Engineer: The target is a class I SAM-dependent methyltransferase: MDKYEETFETWNKVAHLYQEKFMDLDLYNETYDFICDSILKDNAKILDVGCGPGNITKYLLSKRPDFDILGIDISPNMIKLAKKNNPSARFNVLDIRNSNQIKSSFDGIICGFCLPYLSQNDCQNLIISCSNLLTENGLLYISFIEGNPEKSDFQTSSIGNRTYFYFHDLIELKNQLSKSGFTEQFILKTEYKRSENEKELHTILIVKKQSSL

The starting minibinder is: MAERELTPEDEATLAELRAEEEEMLAETDSPEVRKIIKLPVEAFLYGKRKGLSPHVTARMFFGI

The predicted pose of the binder on its target:
């Protein structure tokens, strides 16, 4: 019993240590603030896709405690952490690729860094699913790493986990979004130097579902 | 396939990570907890060797 709690606490501690040391997470607060400022509806429904331990949900609720947030993630362990971190929000173990099981509509959908785990085809299906789940004028937030999709490959951590990692082409993503009726509202690009001659672009797009009326 | 060399700045960062790891390892004998404590150094080295950003390695090693 205490060993399971120690394992989760240790995982959370080292993950935050890594984020604080290497990631400028405050830069992304601007993107969450845009969501909070742009969705004027009281008690708006928000879906946090790939919510992990619930960090985005926690930030959103700190600014908009009225938001009705549902977080989903495929990891049962992450959902346990998210519930502990955000007792006032709801969290379910769910793969967004099975979104037809979601009966609610949302005023905002956050896909924070979930696209690296999705193929181009799954990403297209995600965009269509998000369009179907969003209310008119609802916002979709996506974040991804720009790169050559042909460079996508399996990555294996030292603990034996295998993950197929996908790079995404911005122009292709914008085309898919446009075809599903979305218009760009906000874009943020952050460069990370991989070496003196190589850069990696971390891109966040916020798009709006066009009203048919 | 191609491995990248650590810069002097990278070596300093690695030294800081190893010191923090060593401190945390001293607090537990649990094999599972010790594996988790080692992940930041492993993620840093993997990312530098493969030319991956911390955002990518955070996803790979921590799911965040």
């Amino acid at each position: 019993m205490d060993k399971y709690e120690e394992t989760f606490e240790t995982w959370n501690k080292v993950a935050h240590l890594y984020q604080e040391k290497f990631m400028d997470l405050d830069l992304y607060n601007e993107t969450y603030d845009f969501i909070c400022d742009s969705i004027l509806k009281d008690n708006a429904k928000i879906l946090d896709v790939g919510c992990g331990p619930g960090n985005i949900t926690k930030y959103l609720l700190s600014k908009r405690p009225d938001f009705d947030i549902l977080g989903i993630d495929i990891s049962p362990n992450m959902i346990k952490l998210a519930k502990k971190n955000n007792p006032s929000a709801r969290f379910n173990v769910l793969d967004i690729r099975n979104s037809n099981q979601i009966k609610s509509s949302f005023d905002g959908i956050i896909c924070g860094f979930c696209l690296p785990y999705l193929s181009q085809n799954d990403c297209q299906n995600l965009i269509i699913s998000c369009s179907n789940l969003l209310t008119e004028n609802g916002l979709l937030y996506i974040s991804f790493i720009e790169g050559n999709p042909e460079k996508s490959d399996f990555q294996t951590s030292s603990i034996g986990n295998r993950t197929y990692f996908y790079f995404h082409d911005l122009i292709e993503l914008k085309n898919q979004l446009s075809k599903s009726g979305f218009t760009e509202q906000f874009i943020l690009k952050t460069e990370y130097k991989r070496s003196e001659n190589e850069k990696e672009l971390h891109t966040i797009l916020i798009v709006k579902k066009q009203s048919s009326l | 396939m191609a491995e990248r060399e650590l810069t002097p700045e990278d070596e300093a960062t690695l030294a800081e990570l190893r010191a923090e790891e060593e401190e945390m390892l001293a607090e537990t004998d649990s094999p599972e907890v010790r594996k988790i404590i080692k992940l930041p150094v492993e993620a840093f080295l993997y990312g530098k060797r493969k030319g991956l950003s911390p955002h990518v390695t955070a996803r790979m090693f921590f799911g965040i």

Analyst: All structures and binding outcomes here are computed by a model, and none is measured.

Engineer: What does G51R do? The binder's loop residue Gly51 makes a backbone hydrogen bond to the target's Arg194.

Analyst: It is predicted to be tolerated, without gain, so the starting design stays. Arg51 keeps that bond, rests against Arg194 and forms a salt bridge with the target's Glu198. But the binder's Arg4 loses its own bridge to Glu198, so one ion pair probably just replaces another.

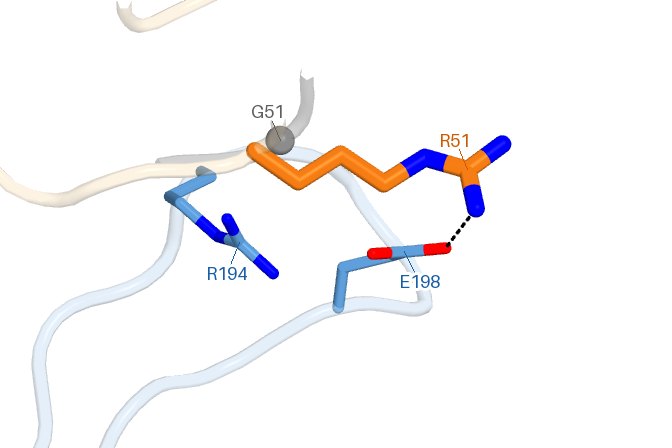
G51R beside target Arg194 and Glu198, with the old side chain gray, the new one orange and target residues blue. In every panel, a dashed line is a polar contact in that particular model; only those that persist from model to model count as bonds in the text.

Engineer: And R59Q with M60A, in helix 3? Arg59 contacts the target's Gly112, Phe113 and Tyr117, while Met60 touches its Gln155.

Analyst: Predicted binding is about the same, and neither mutation is kept. Gln59 lies against the target's Tyr117 and Phe165, and Ala60 still reaches Gln155. Arginine's hydrogen bonds seem dispensable, as does the one from binder Thr57 to target Tyr18, which also disappears.

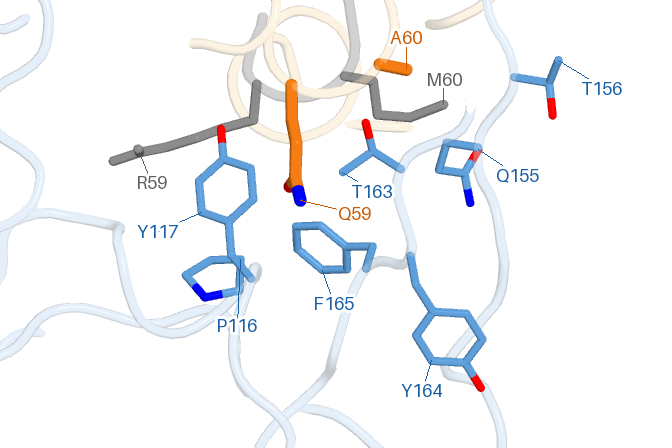
R59Q and M60A near target Pro116, Tyr117, Gln155 and Phe165.

Engineer: What about E42R with V56E? Glu42 in helix 2 hydrogen-bonds to the target's Ser158, and Val56 in helix 3 sits against its Ile145 and Phe165.

Analyst: The pair is expected to hurt badly, and the model finds no reliable binding position. Glutamate on a hydrophobic patch is a plausible cause, though reversing the charge at 42 may also contribute.

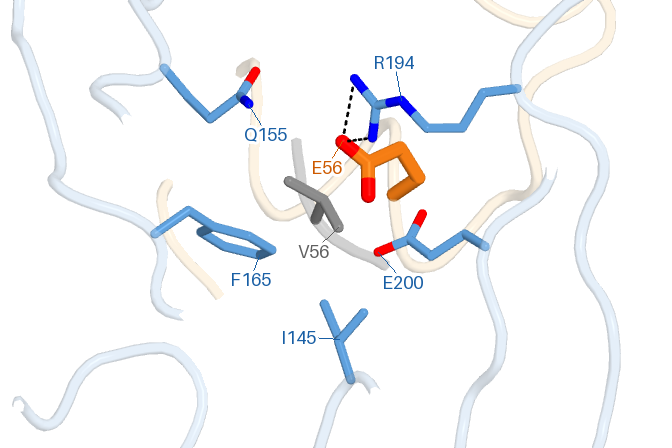
V56E near target Ile145, Phe165 and Glu200.

Engineer: Next are I37V and K48V, in helix 2. Ile37 grazes the target's Thr10 and Val14, and Lys48 has no consistent partner.

Analyst: The modelled interface improves, making this the best design so far. Val37 grazes the same residues and Val48 only brushes the target's Arg194. Elsewhere, binder Lys35 gains contact with target Ile159 and binder Pro40 with target Tyr18, while other contacts drop away. The two valines' own contacts don't explain the gain.

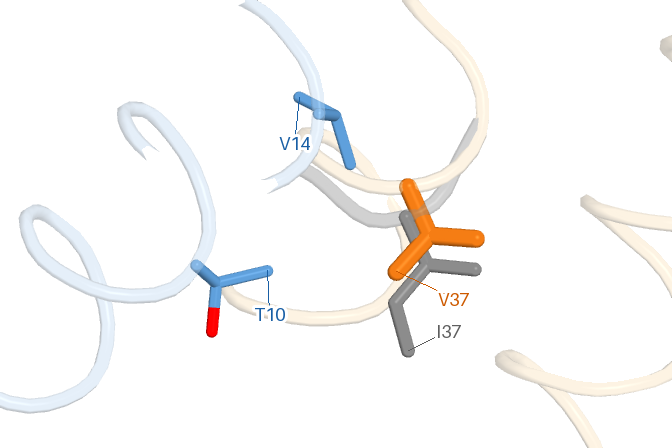
I37V beside target Thr10 and Val14.

Engineer: On that background, how do E32R, L39Q, Y46K and I64K fare? In helix 2, Glu32 skims the target's Thr7, Leu39 meets its Ile159, and Tyr46 engages its Asp153 and Gln155. Terminal Ile64 touches target Ala15 and Gln19.

Analyst: This design is far less likely to bind, by the model, which cannot place it convincingly. Three hydrophobic or aromatic side chains become polar together, probably sacrificing packing, but no single mutation can be blamed.

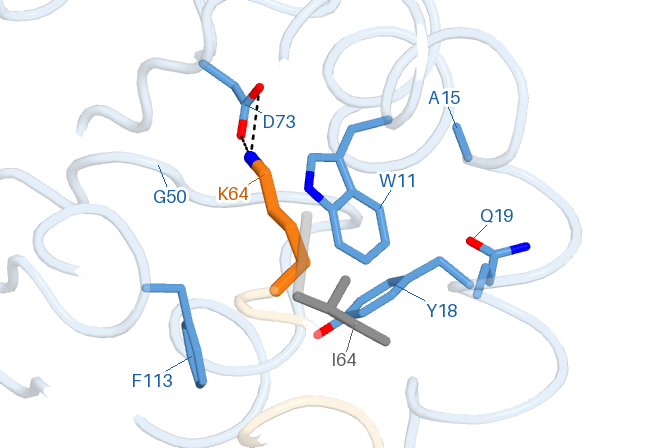
I64K near target Trp11, Ala15, Tyr18 and Gln19.

Engineer: And P40A alone? Pro40, in helix 2, nestles against the target's Val14 and Tyr18.

Analyst: It is predicted to be severely damaging, leaving no dependable complex. Proline's ring may both fill that spot and shape the helix in a way alanine cannot.

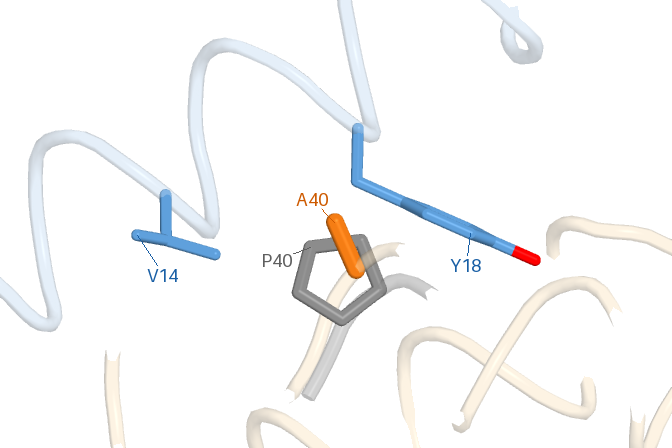
P40A beside target Val14 and Tyr18.

Engineer: What happens with I64Q? Ile64 ends the chain against the target's Ala15 and Gln19.

Analyst: It is a better predicted binder and becomes the best design so far. Gln64 contacts the target's Trp11, Pro53 and Met78 instead, and binder Lys50 gains a backbone hydrogen bond to target Lys151. A flexible, neutral amide may suit this neighboring site better than a branched hydrocarbon.

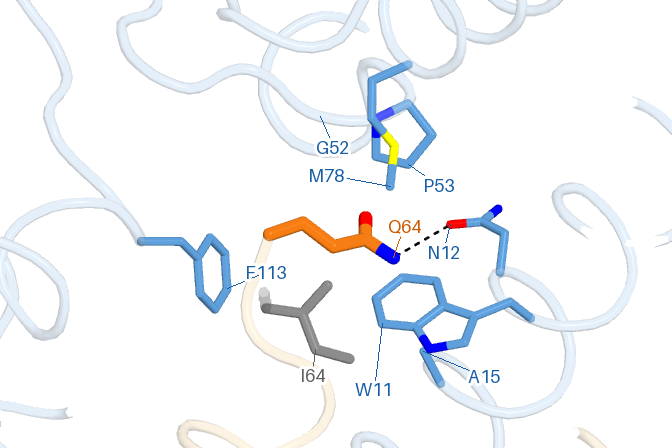
I64Q near target Trp11, Pro53 and Met78.

Engineer: Then V41P, in helix 2, where valine makes no lasting contact with the target?

Analyst: That is expected to hurt greatly, and no trustworthy binding arrangement emerges. The likely problem is the fold: a second proline directly after Pro40 removes another backbone hydrogen-bond donor and could distort the helix.

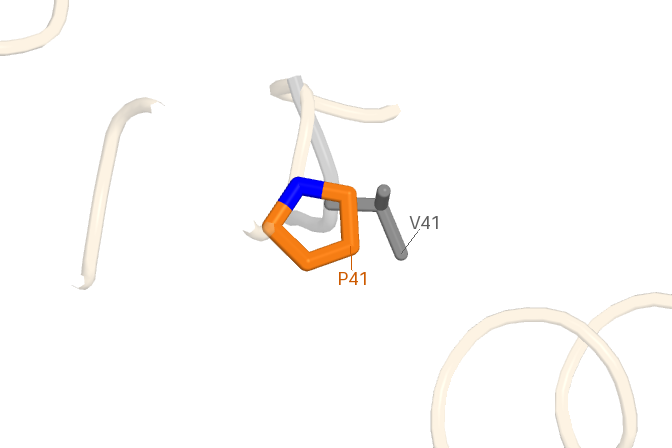
V41P laid onto the earlier design's pose, with no target residue close enough to draw.

Engineer: How about S30D, V33K, V56I and R59I? Ser30, in a loop, has no regular partner, and Val33 in helix 2 touches the target's Thr10. Val56 meets target Ile145, Phe165, Phe167 and Glu200. Arg59 now lies among target Met23, Phe113, Ile145 and Phe165, with hydrogen bonds to Tyr28, Ser143 and His202, among others.

Analyst: The combination is predicted to be advantageous, and all four enter the best design so far. Asp30 forms a salt bridge with the target's Lys3, and Lys33 with its Glu6. Both isoleucines contact target Ile145 and Phe165, with Ile59 also reaching Met23 and Pro116 and keeping the backbone bond to Tyr117. Complementary charges and a more hydrophobic core could each contribute, but their effects can't be separated.

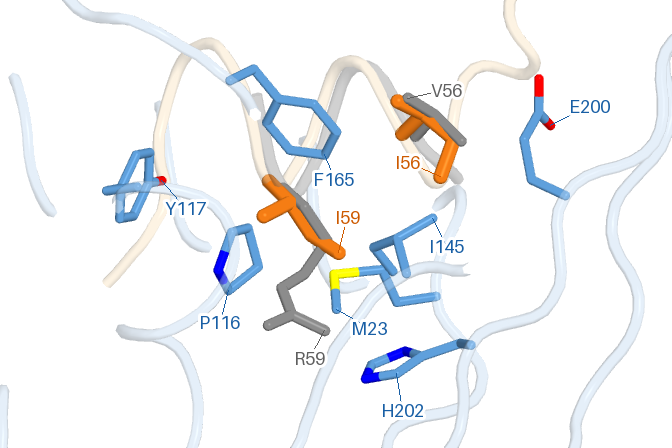
R59I and V56I among target Met23, Pro116, Tyr117, Ile145 and Phe165.

Engineer: Now E32P, E42Y, S53Y and F62Y. Glu32 grazes the target's Thr7, Glu42 hydrogen-bonds to its Ser158, and loop residue Ser53 to its Glu200. Phe62, in helix 3, is surrounded by target Trp11, Val14, Ala15, Tyr18 and Gln19.

Analyst: The result is a much poorer predicted binder, with no credible placement. Crowding at 53, a buried hydroxyl at 62, lost hydrogen bonds at 42 or the new proline could each be responsible.

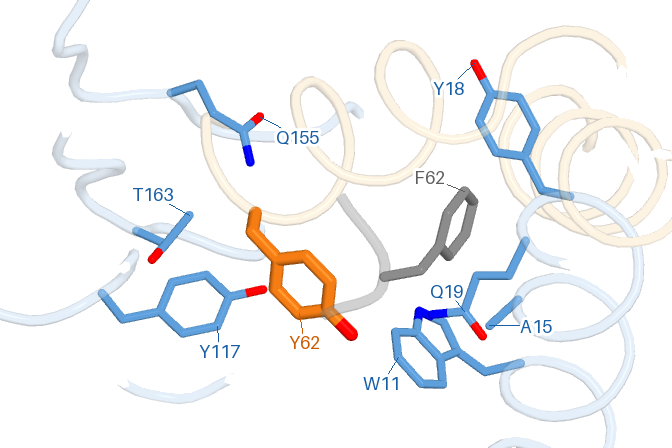
F62Y laid onto the earlier design's pose, near target Trp11, Ala15, Tyr18 and Gln19.

Engineer: What of E32N with T57L? Glu32 has only that glancing contact with target Thr7, while Thr57 in helix 3 hydrogen-bonds to target Tyr18.

Analyst: The modelled interface deteriorates sharply. Asn32 still skims Thr7, Leu57 hardly reaches Tyr18, and binder Phe44 loses its backbone bond to that tyrosine too. Thr57's bond vanished harmlessly before, so leucine's bulk may matter more, and an effect of Asn32 remains possible.

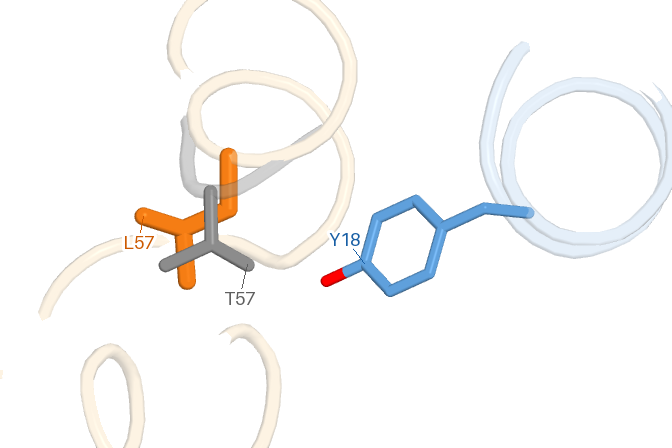
T57L beside target Tyr18.

Engineer: And K50H? Lys50, at the end of helix 2, forms a salt bridge with the target's Asp153.

Analyst: It is expected to hurt. His50 makes only faint contact with Asp153. Shorter and mostly uncharged, histidine probably cannot sustain the ion pair.

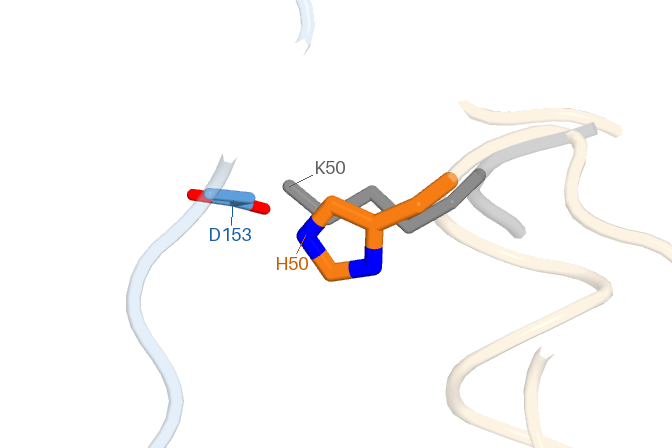
K50H beside target Asp153.

Engineer: What do F62D and Q64D do? Phe62 sits in the pocket around the target's Trp11 and Tyr18, and Gln64 now touches its Gly52.

Analyst: Binding becomes far less likely, by the model, and no well-defined complex forms. Swapping an enclosed aromatic ring for a carboxylate is probably costly, although Asp64 may share the blame.

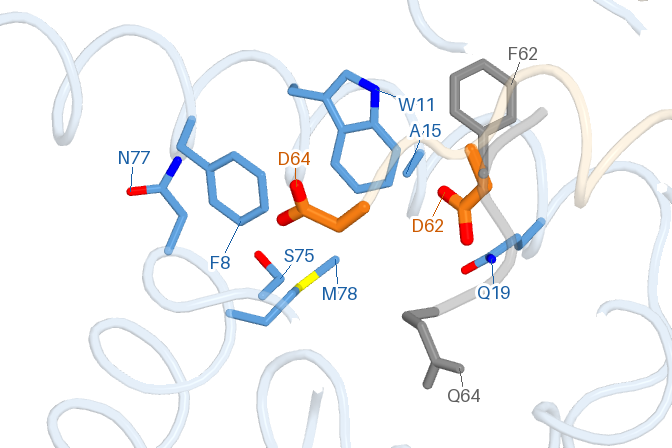
F62D and Q64D laid onto the earlier design's pose, near target Trp11, Ala15, Gln19 and Met78.

Engineer: And S53M, at the loop serine that hydrogen-bonds to the target's Glu200?

Analyst: The mutation is predicted to be highly damaging, and the binder finds no convincing seat. Methionine cannot make that bond and may be too large for the turn into helix 3. A size limit would also fit the earlier design containing Tyr53.

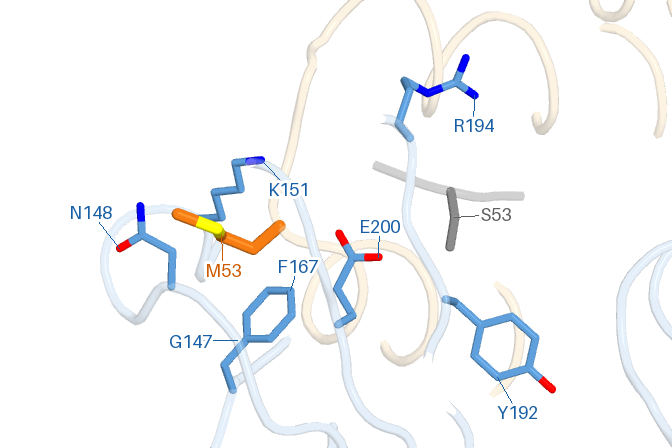
S53M laid onto the earlier design's pose, near target Tyr192, Arg194 and Glu200.

Engineer: How do I36V and Y46F fare, in helix 2? Ile36 spans the target's Thr7, Thr10, Trp11 and Val14. Tyr46 hydrogen-bonds to its Asp153 and leans on its Gln155.

Analyst: They are predicted to be tolerated but bring no gain, so neither is kept. Val36 retains Thr10 and Trp11, while Phe46 only brushes Asp153. The tyrosine hydroxyl seems nonessential. Binder Ser53 also loses its bond to target Glu200, suggesting that its small size matters more than that bond.

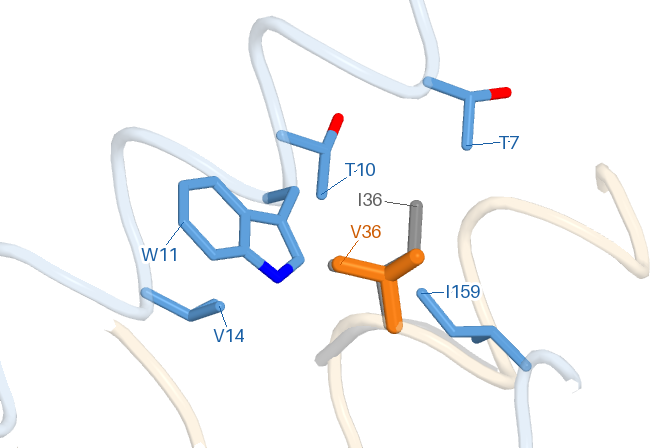
I36V near target Thr7, Thr10, Trp11 and Val14.

Engineer: And Y46Q, replacing that same tyrosine against the target's Asp153 and Gln155?

Analyst: The modelled interface deteriorates greatly. Gln46 hydrogen-bonds to the backbone of target Thr156 instead, and binder Arg4 and Asp10 lose their salt bridges to target Glu198 and Arg194. Since phenylalanine was tolerated, and lysine appeared in another much poorer design, the aromatic ring is probably what counts.

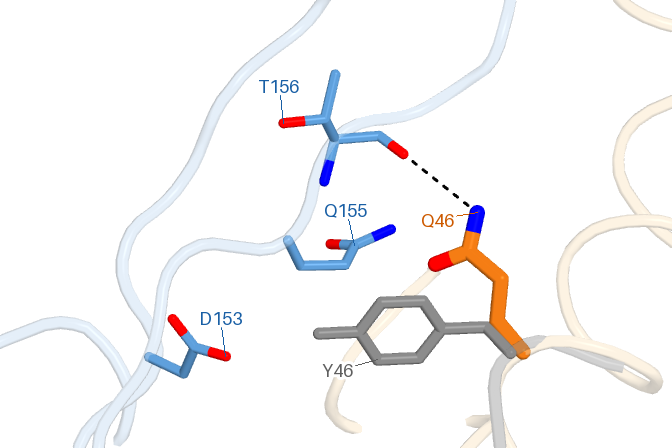
Y46Q near target Asp153, Gln155 and Thr156.

Engineer: Which design is best overall?

Analyst: The one carrying S30D, V33K, I37V, K48V, V56I, R59I and I64Q. It is a far better predicted binder than the start, with a confidently modelled interface: MAERELTPEDEATLAELRAEEEEMLAETDDPEKRKIVKLPVEAFLYGVRKGLSPHITAIMFFGQ

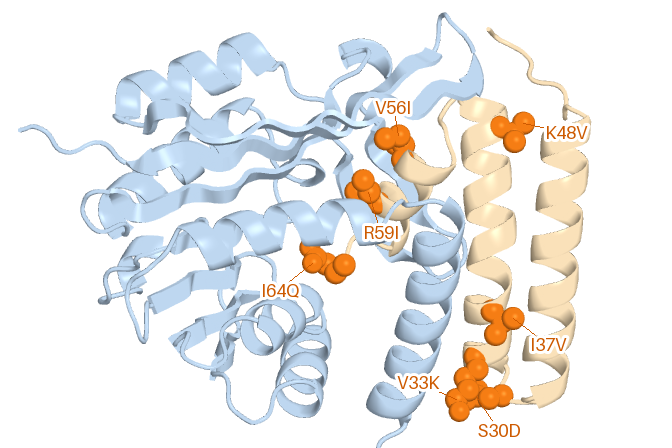
The final complex, with the target pale blue, the binder pale orange and side chains that differ from the start as orange spheres.

Engineer: What does this target want from a binder?

Analyst: The predictions favor two hydrophobic anchors. Binder Pro40, Phe62 and a branched residue at 36 cover the target helix bearing Trp11, Val14 and Tyr18, while isoleucines at 56 and 59 meet target Ile145 and Phe165. Around them, the model prefers an aromatic ring at binder position 46, a small residue at 53, glutamine at 64 and lysine at 50, facing target Asp153. Binder Asp30 and Lys33 complement target Lys3 and Glu6, and Thr57 and Glu42 supply hydrogen bonds, though all four were only changed alongside other residues.

The predictions argue against alanine at 40, proline at 41, bulk at 53 and losing the ring at 46. Less certainly, since they came with other mutations, they also disfavor leucine at 57 and acidic side chains at 56 or 62.